Designing a minibinder against an NlpE N-terminal domain protein

A leucine on one strand of the target is touched by three side chains of the starting binder, a phenylalanine, a glutamine and a tyrosine. Around it lie short helices and loops bearing small polar and charged residues. The target is an NlpE N-terminal domain-containing protein from Chitinophaga, possibly just one domain of it, and the binder is a helical protein of 70 residues. Every structure and binding verdict here comes from computation rather than experiment.

Target sequence: MYNVRLNYRLLLLFLTLLVSACSRQNGVGKLSQAIDALDANDLATGSYVIIPNQGCEGCISTAEAFVKNNIGKSDSIRYIFTRIQSAKLLKIKLGNDVMSSNKVLLDTADMIEYPDKGKEIYPMIVTVKDHRVDKVTYQSPDSDGLNALLGK

Starting binder: DDFYEEMRRVLRSEGYSDEQIRKVLRFFEEANLSPEAKRRIRELMREFPSASEKEKRFFIQRIQQIVYLQ

The two are predicted to dock like this:
């Protein structure tokens, strides 16, 4: 026990240097770290639907309707609201049952960073396999990421 | 009142930036917390600095439930 802390720190420093030296840590890694900071219950396999407060109004409205229609139906989908401007307006739009659900996570400190520049106005779908981000898609005019979650 | 100053102090000690703290405090001000909700959140905040990183995530989720179920 006495030397475990020193060995562990040396191992972490070595692993950190290897990651930095091998490649630039991409935006997906930062996204994964932010999700881990928000979600108390690990999701081994499933999806996160990340919904911004403002942006593509039709895309956001579609994602909000998706939350309301699907929150009771799947344990493998979790929802993150980010860039929140009004807790009261979210409650009005989505209701107490949604906003208090353990499937709903609130990014009140704005820790979520989108890996794709210019996409911050769209809901983002993050698919996780074996505790790792597998795929990032969007609900936008060019992409129906929410429909893909339903297998459609 | 003392609730927001206590929350600010805990968040700063946890390394949150001034901008992040303003966003979090605005969220709680907008929620119009009841005296009972403030009391329950203060109890979690006092335990927050000594909690593990995993326990802190559970505290955050519990605080969310207090806000929306008040």
């Amino acid at each position: 026990m006495y030397n475990v802390r020193l060995n562990y720190r040396l191992l972490l420093l070595f692993l950190t240097l290897l990651v930095s030296a091998c490649s630039r840590q991409n935006g997906v890694g930062k996204l994964s770290q932010a999700i881990d900071a928000l979600d108390a219950n690990d999701l081994a396999t499933g999806s996160y639907v990340i919904i911004p407060n403002q942006g593509c109004e039709g895309c956001i409205s579609t994602a909000e309707a998706f939350v309301k229609n699907n929150i009771g139906k799947s344990d493998s989908i979790r929802y993150i609201f980010t860039r929140i401007q009004s807790a009261k307006l979210l409650k009005i739009k989505l209701g107490n049952d949604v906003m208090s659900s353990n499937k709903v996570l609130l990014d009140t400190a704005d820790m979520i960073e989108y890996p794709d520049k210019g996409k911050e106005i769209y809901p983002m779908i993050v698919t996780v396999k074996d505790h790792r981000v597998d795929k990032v898609t969007y609900q936008s005019p060019d992409s129906d990421g929410l429909n893909a979650l339903l297998g459609k | 009142d003392d609730f927001y100053e206590e929350m600010r102090r805990v968040l700063r000690s946890e390394g949150y930036s001034d901008e992040q703290i303003r966003k979090v405090l605005r969220f709680f001000e907008e929620a119009n917390l009841s005296p009972e909700a403030k009391r329950r959140i203060r109890e979690l905040m006092r335990e927050f600095p000594s909690a593990s990183e995993k326990e802190k995530r559970f505290f955050i989720q519990r605080i969310q439930q207090i806000v929306y179920l008040q």

The binder meets the target mainly through its second and fourth helices. Each variant is made from the working design, the best so far, and compared with it.

1. Q: Is the binder with E19R and K23R predicted to be weaker or stronger? A: Weaker. On the binder's second helix, Glu19 has no steady contact, while Lys23 forms a salt bridge with the target's Asp110. The variant has no reliable modelled position on the target. Arginine keeps the charge at 23, so its bulkier tip or the charge reversal at 19 may be responsible.

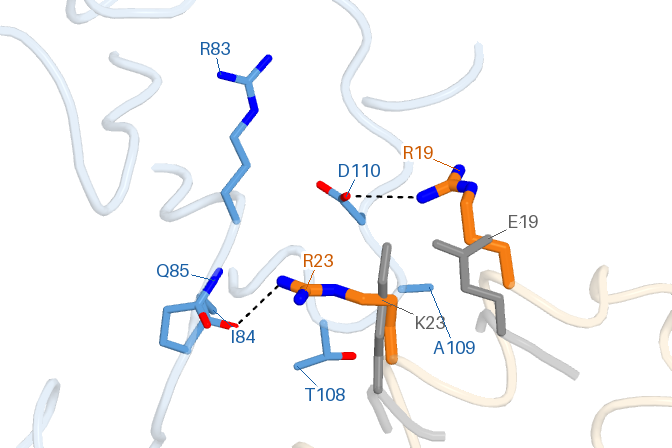
K23R and E19R near the target's Thr108, Ala109 and Asp110, with old side chains gray, new ones orange and target residues blue. Only one of the repeated predictions is pictured each time, with dashes for its possible hydrogen bonds; the text follows the consensus of the predictions, so the two can differ.

2. Q: Judge the F28L and Q64L variant: does predicted binding drop? A: Yes, steeply. The binder's Phe28 has no lasting contact with the target, but Gln64, on the fourth helix, hydrogen-bonds to the backbone of the target's Met99 and Val104 and rests against Leu106. Leucine cannot make those bonds, and a smaller residue at 28 might also loosen the binder's fold. No convincing complex emerges.

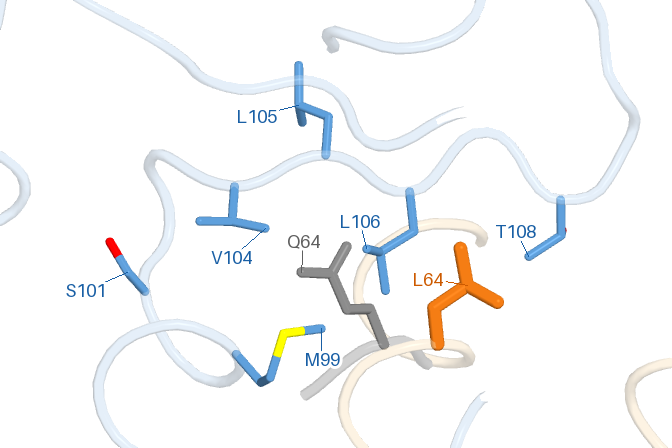
Q64L beside the target's Met99, Val104 and Leu106.

3. Q: How does the variant with F27Y and Q64L compare with the working design in predicted affinity? A: It falls far short. The binder's Phe27 lies against the target's Ile84, Ala87, Leu106 and Thr108, a largely nonpolar patch. Tyrosine brings a hydroxyl to that patch just as position 64 loses its amide. Either could explain why the binder finds no dependable placement.

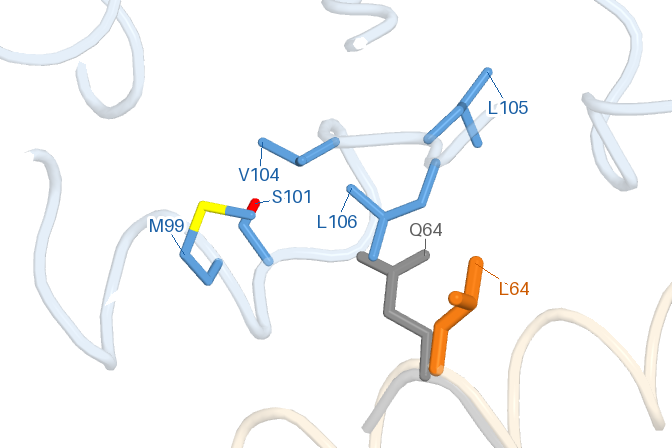
Q64L laid onto the earlier design's pose, near the target's Met99, Val104 and Leu106.

4. Q: Are F27Q and F58L bad news for predicted binding? A: Yes, it suffers badly. Glutamine replaces the ring at binder position 27 with a polar chain, and leucine shrinks Phe58, which touches the target's Ala40 from the fourth helix. The modelled complex becomes uncertain. Losing the broad contact at 27 seems the likelier cause, though the two substitutions are not separated.

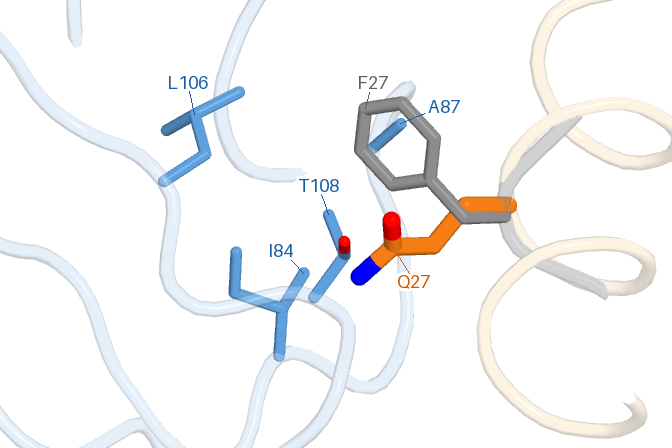
F27Q laid onto the earlier pose, among the target's Ile84, Ala87, Leu106 and Thr108.

5. Q: With E30M and L69K, is the binder expected to be weaker or stronger? A: Much weaker. The binder's Glu30, on the second helix, hydrogen-bonds to the target's Ser86 and the backbone of Lys88, while Leu69, near the binder's end, leans on Ser100. Methionine gives up the carboxylate, and lysine puts a charge where a nonpolar contact was. No trustworthy arrangement is found, so the starting binder remains the working design.

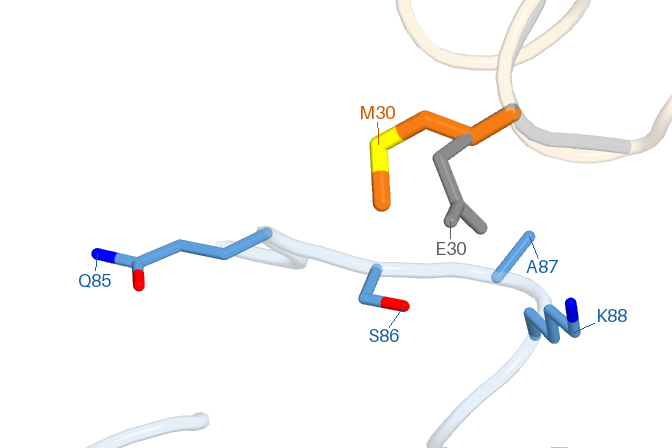
E30M laid onto the earlier pose, by the target's Ser86, Ala87 and Lys88.

6. Q: Does computed binding drop with K23R and R26E? A: Yes, sharply. Arginine again replaces the lysine paired with the target's Asp110, and the binder's Arg26, a turn along the helix and without a steady contact, reverses its charge. The binder no longer settles clearly on the target. Glu26 might draw Arg23 away from Asp110, but that is conjecture.

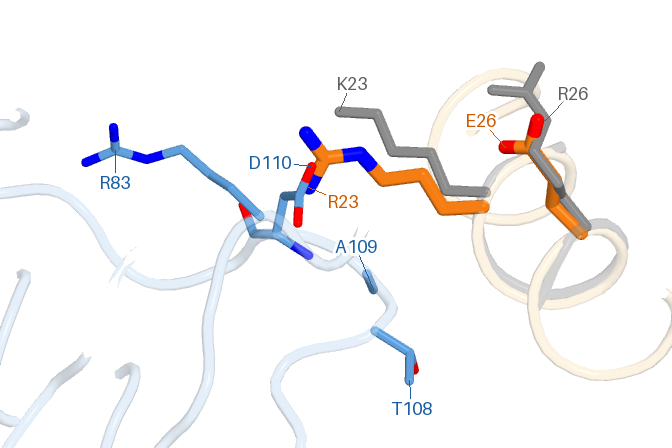
K23R and R26E laid onto the earlier pose, with the target's Arg83, Ala109 and Asp110.

7. Q: How does the E30D and N32D variant compare with the working design in expected affinity? A: It outperforms it by a wide margin. The binder's Asp30 keeps the hydrogen bonds to the target's Ser86 and Lys88 backbone and adds one to the backbone of Ala87. These residues mark the start of a target helix, where exposed backbone NH groups typically welcome a carboxylate. In the binder's adjoining loop, Asn32 had no steady partner, whereas Asp32 forms a salt bridge with Lys88. Elsewhere, the binder's Tyr68 leaves Leu106 and bonds through its backbone to the target's Asn96. The credit belongs to the pair, and both substitutions enter the working design.

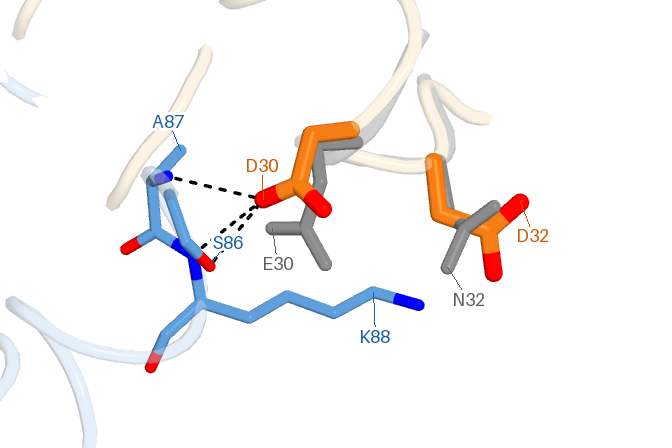
E30D and N32D facing the target's Ser86, Ala87 and Lys88.

8. Q: Do Y16R and R57Q spell trouble for modelled binding? A: Yes, serious trouble. The binder's Tyr16 sits in a loop against the target's Ala109, and Arg57, on the fourth helix, bonds to the backbone of Asp36 and touches Ala40. The variant trades a ring for a charge at 16 and shortens and neutralizes 57. Either contact may matter, as the binder's position is now unresolved.

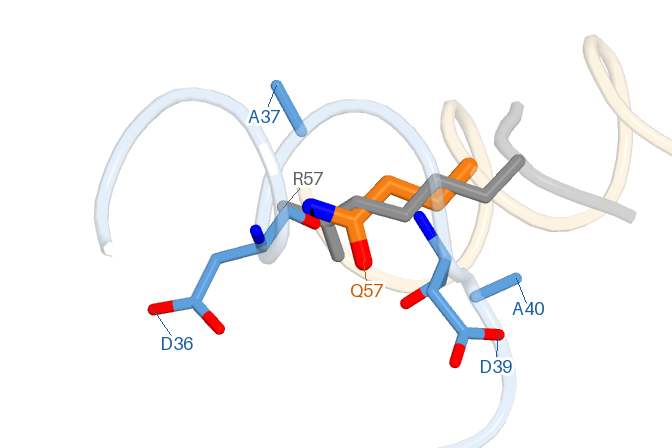
R57Q near the target's Asp36, Ala37, Asp39 and Ala40.

9. Q: Weaker or stronger in the prediction: the binder with D30F? A: Far weaker. This lone substitution removes the binder carboxylate that bonds to the target's Ser86, Ala87 and Lys88, and no credible complex remains. A bulky ring cannot stand in for those hydrogen bonds, which suggests that this spot needs a compact acceptor.

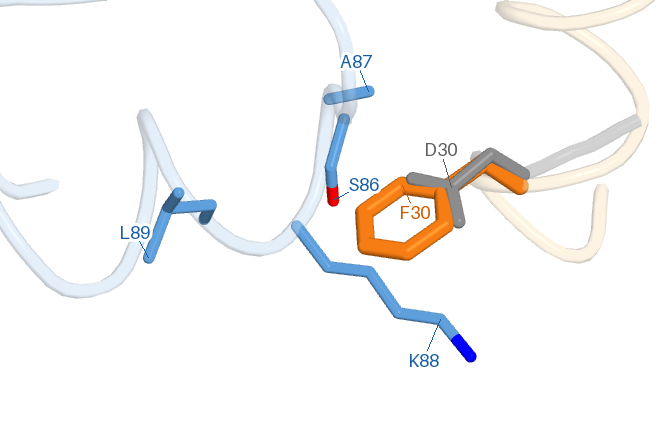
D30F laid onto the earlier pose, against the target's Ser86, Ala87 and Lys88.

10. Q: Judge the D30W and F58Y variant: does expected binding drop? A: Yes, heavily. Tryptophan puts a still larger ring at the start of the same target helix, and tyrosine adds a hydroxyl to the binder's Phe58, which by now only grazes the target's Ala40. The placement is again unreliable. Given D30F, losing Asp30 is probably explanation enough.

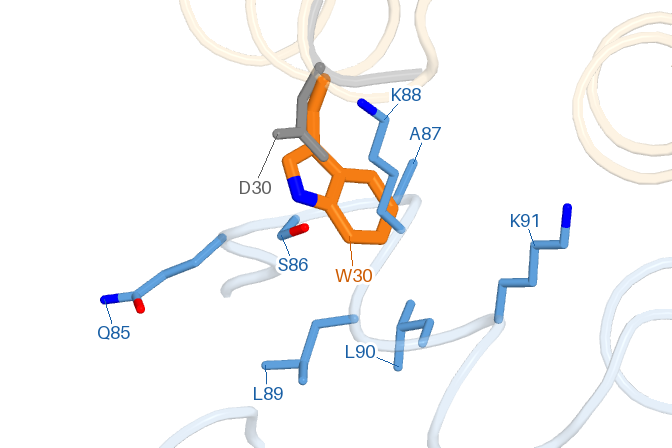
D30W laid onto the earlier pose, beside the target's residues Gln85 to Lys91.

11. Q: Where does the D32L and Q64Y variant stand against the working design in predicted affinity? A: Far below it. Leucine at binder position 32 cannot form the salt bridge with the target's Lys88. Tyrosine at 64 sets a large ring where an amide bonded to the backbone of Met99 and Val104. No clear binding mode survives, and the blame cannot be divided.

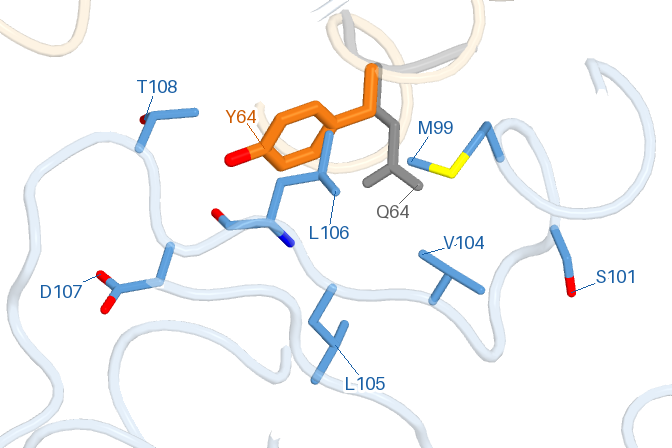
Q64Y laid onto the earlier pose, near the target's Met99, Val104 and Leu106.

12. Q: Is V67P bad news for predicted binding? A: No, good news: it rises. Neither valine nor proline at this position, late in the binder's fourth helix, makes a steady target contact, but the neighbors rearrange. Gln64 trades its bonds to the target's Met99 and Val104 for bonds to Thr108 and the backbone of Leu106. The binder's Gln61 now rests on Leu105, and Tyr68 loses its backbone bond to Asn96. Proline disrupts helical hydrogen bonding, so it may reshape the helix end and reseat it along the target strand. Pro67 joins the working design.

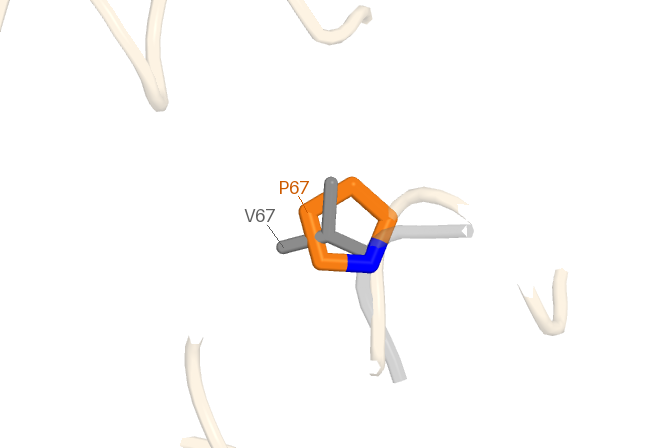
V67P, with no target residue close enough to be drawn.

13. Q: On this new background, do F27Y and Q64L make the modelled binding weaker or stronger? A: Much weaker. The binder's Phe27 still covers the nonpolar patch, and both it and Gln64 touch the target's Leu106 and Thr108. The variant adds a hydroxyl to one and strips the hydrogen bonds from the other. As before, it cannot be placed with any certainty.

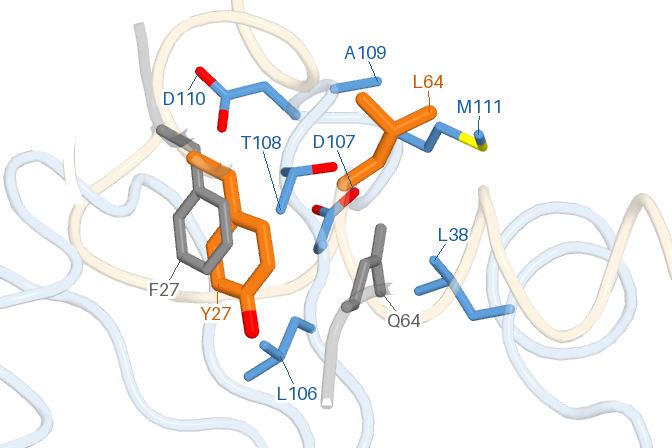
F27Y and Q64L laid onto the earlier pose, near the target's Leu106, Thr108 and Ala109.

14. Q: Judge Q64L by itself: does computed binding drop? A: Yes, drastically. With nothing else changed, replacing the binder's Gln64 leaves no dependable complex. The likely cost is its hydrogen bonds to the target's Thr108 and Leu106 backbone, which nothing here makes up for. This substitution alone could account for the previous result, leaving the effect of Tyr27 unknown.

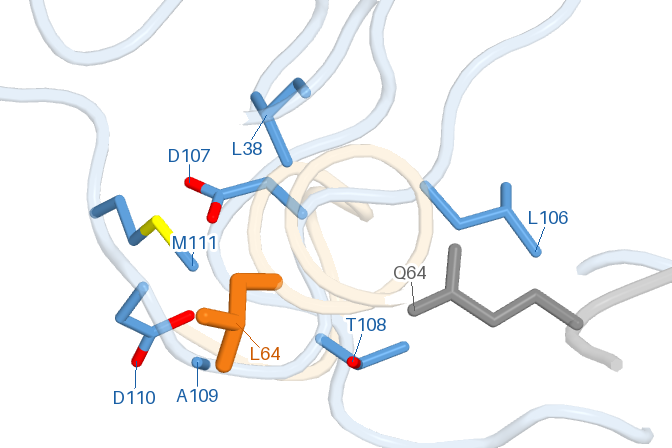
Q64L laid onto the earlier pose, by the target's Leu106, Asp107 and Thr108.

15. Q: How does the V24T and Q64L variant compare with the working design in predicted affinity? A: It matches it closely. On the binder's second helix, Val24 lay against the target's Thr108 and Ala109; Thr24 gives up Ala109 but hydrogen-bonds to Thr108. Leu64 keeps nonpolar contact with Leu106 and Thr108, while the binder's Gln61 takes over the bond to the Leu106 backbone. Among other shifts, the binder's Phe27 leaves Leu106 and Lys54 reaches the target's Ala40. Set beside Q64L alone, this shows V24T offsetting the loss, plausibly because both of Gln64's partners find new bonds. With no net gain, the working design is unchanged.

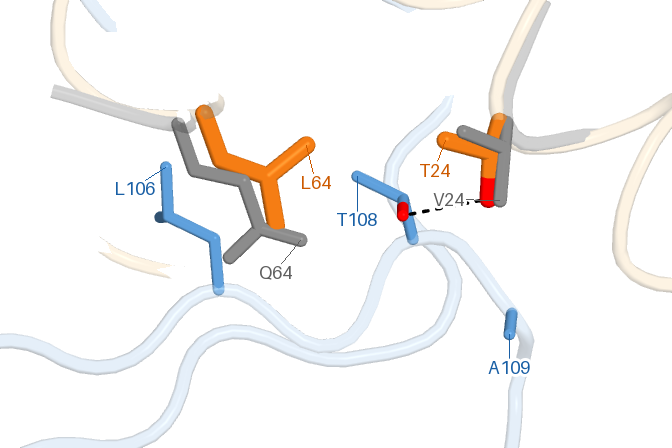
Q64L and V24T around the target's Leu106, Thr108 and Ala109.

16. Q: Are K23R and Q64L together bad news for expected binding? A: Yes, it suffers greatly. The binder again loses Gln64's hydrogen bonds, this time with valine still at 24. Arginine at 23 could in principle still pair with the target's Asp110, but it offers no rescue, and the binder's position is left undetermined.

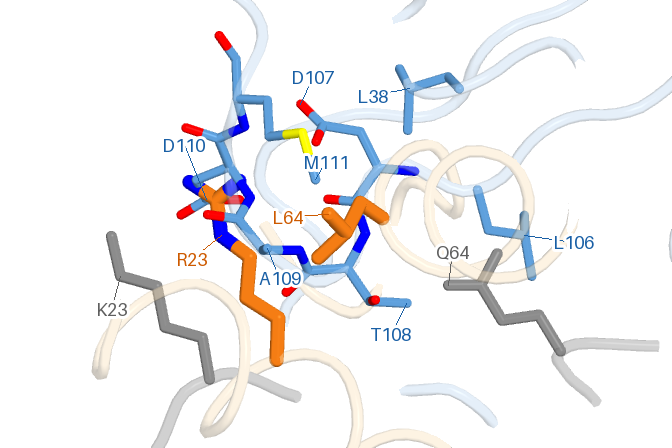
Q64L and K23R laid onto the earlier pose, near the target's Leu106, Thr108 and Asp110.

The best design overall carries E30D, N32D and V67P. It is predicted to bind far better than the starting binder, with a confidently modelled interface.

Final binder: DDFYEEMRRVLRSEGYSDEQIRKVLRFFEDADLSPEAKRRIRELMREFPSASEKEKRFFIQRIQQIPYLQ

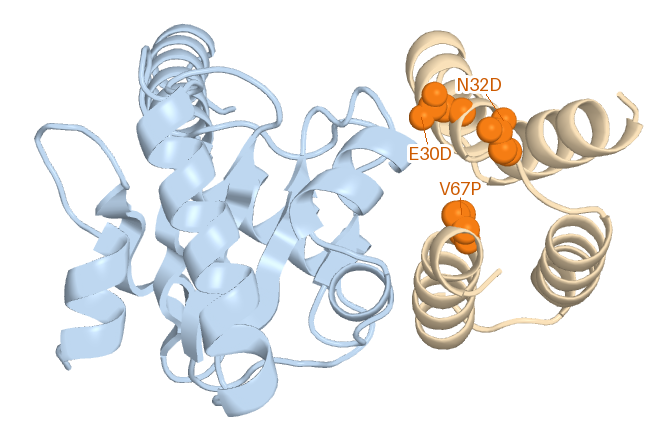
The whole final complex, with the target pale blue, the binder pale orange and the side chains that differ from the start as orange spheres.

The predictions favor a short acid at binder position 30 for the target's Ser86, Ala87 and Lys88, together with an acid at 32 for the Lys88 side chain. They also favor hydrogen-bond partners for the target's Thr108 and Leu106 backbone, supplied by Gln64 or, about equally well, by Thr24 and Gln61. Proline at 67 appears to help indirectly.

The rest of the modelled interface relies on the binder's Phe27 over the nonpolar patch, Lys23 at Asp110, Tyr16 on Ala109 and Met111, Arg57 at Asp36, Tyr68 among Ala87, Lys91, Asn96 and Met99, and Gln65 and Leu69 at Ser100. None of these was changed alone, so keeping them is a cautious choice. The predictions argue most clearly against large rings at 30, and against removing the amide at 64 without replacing its hydrogen bonds.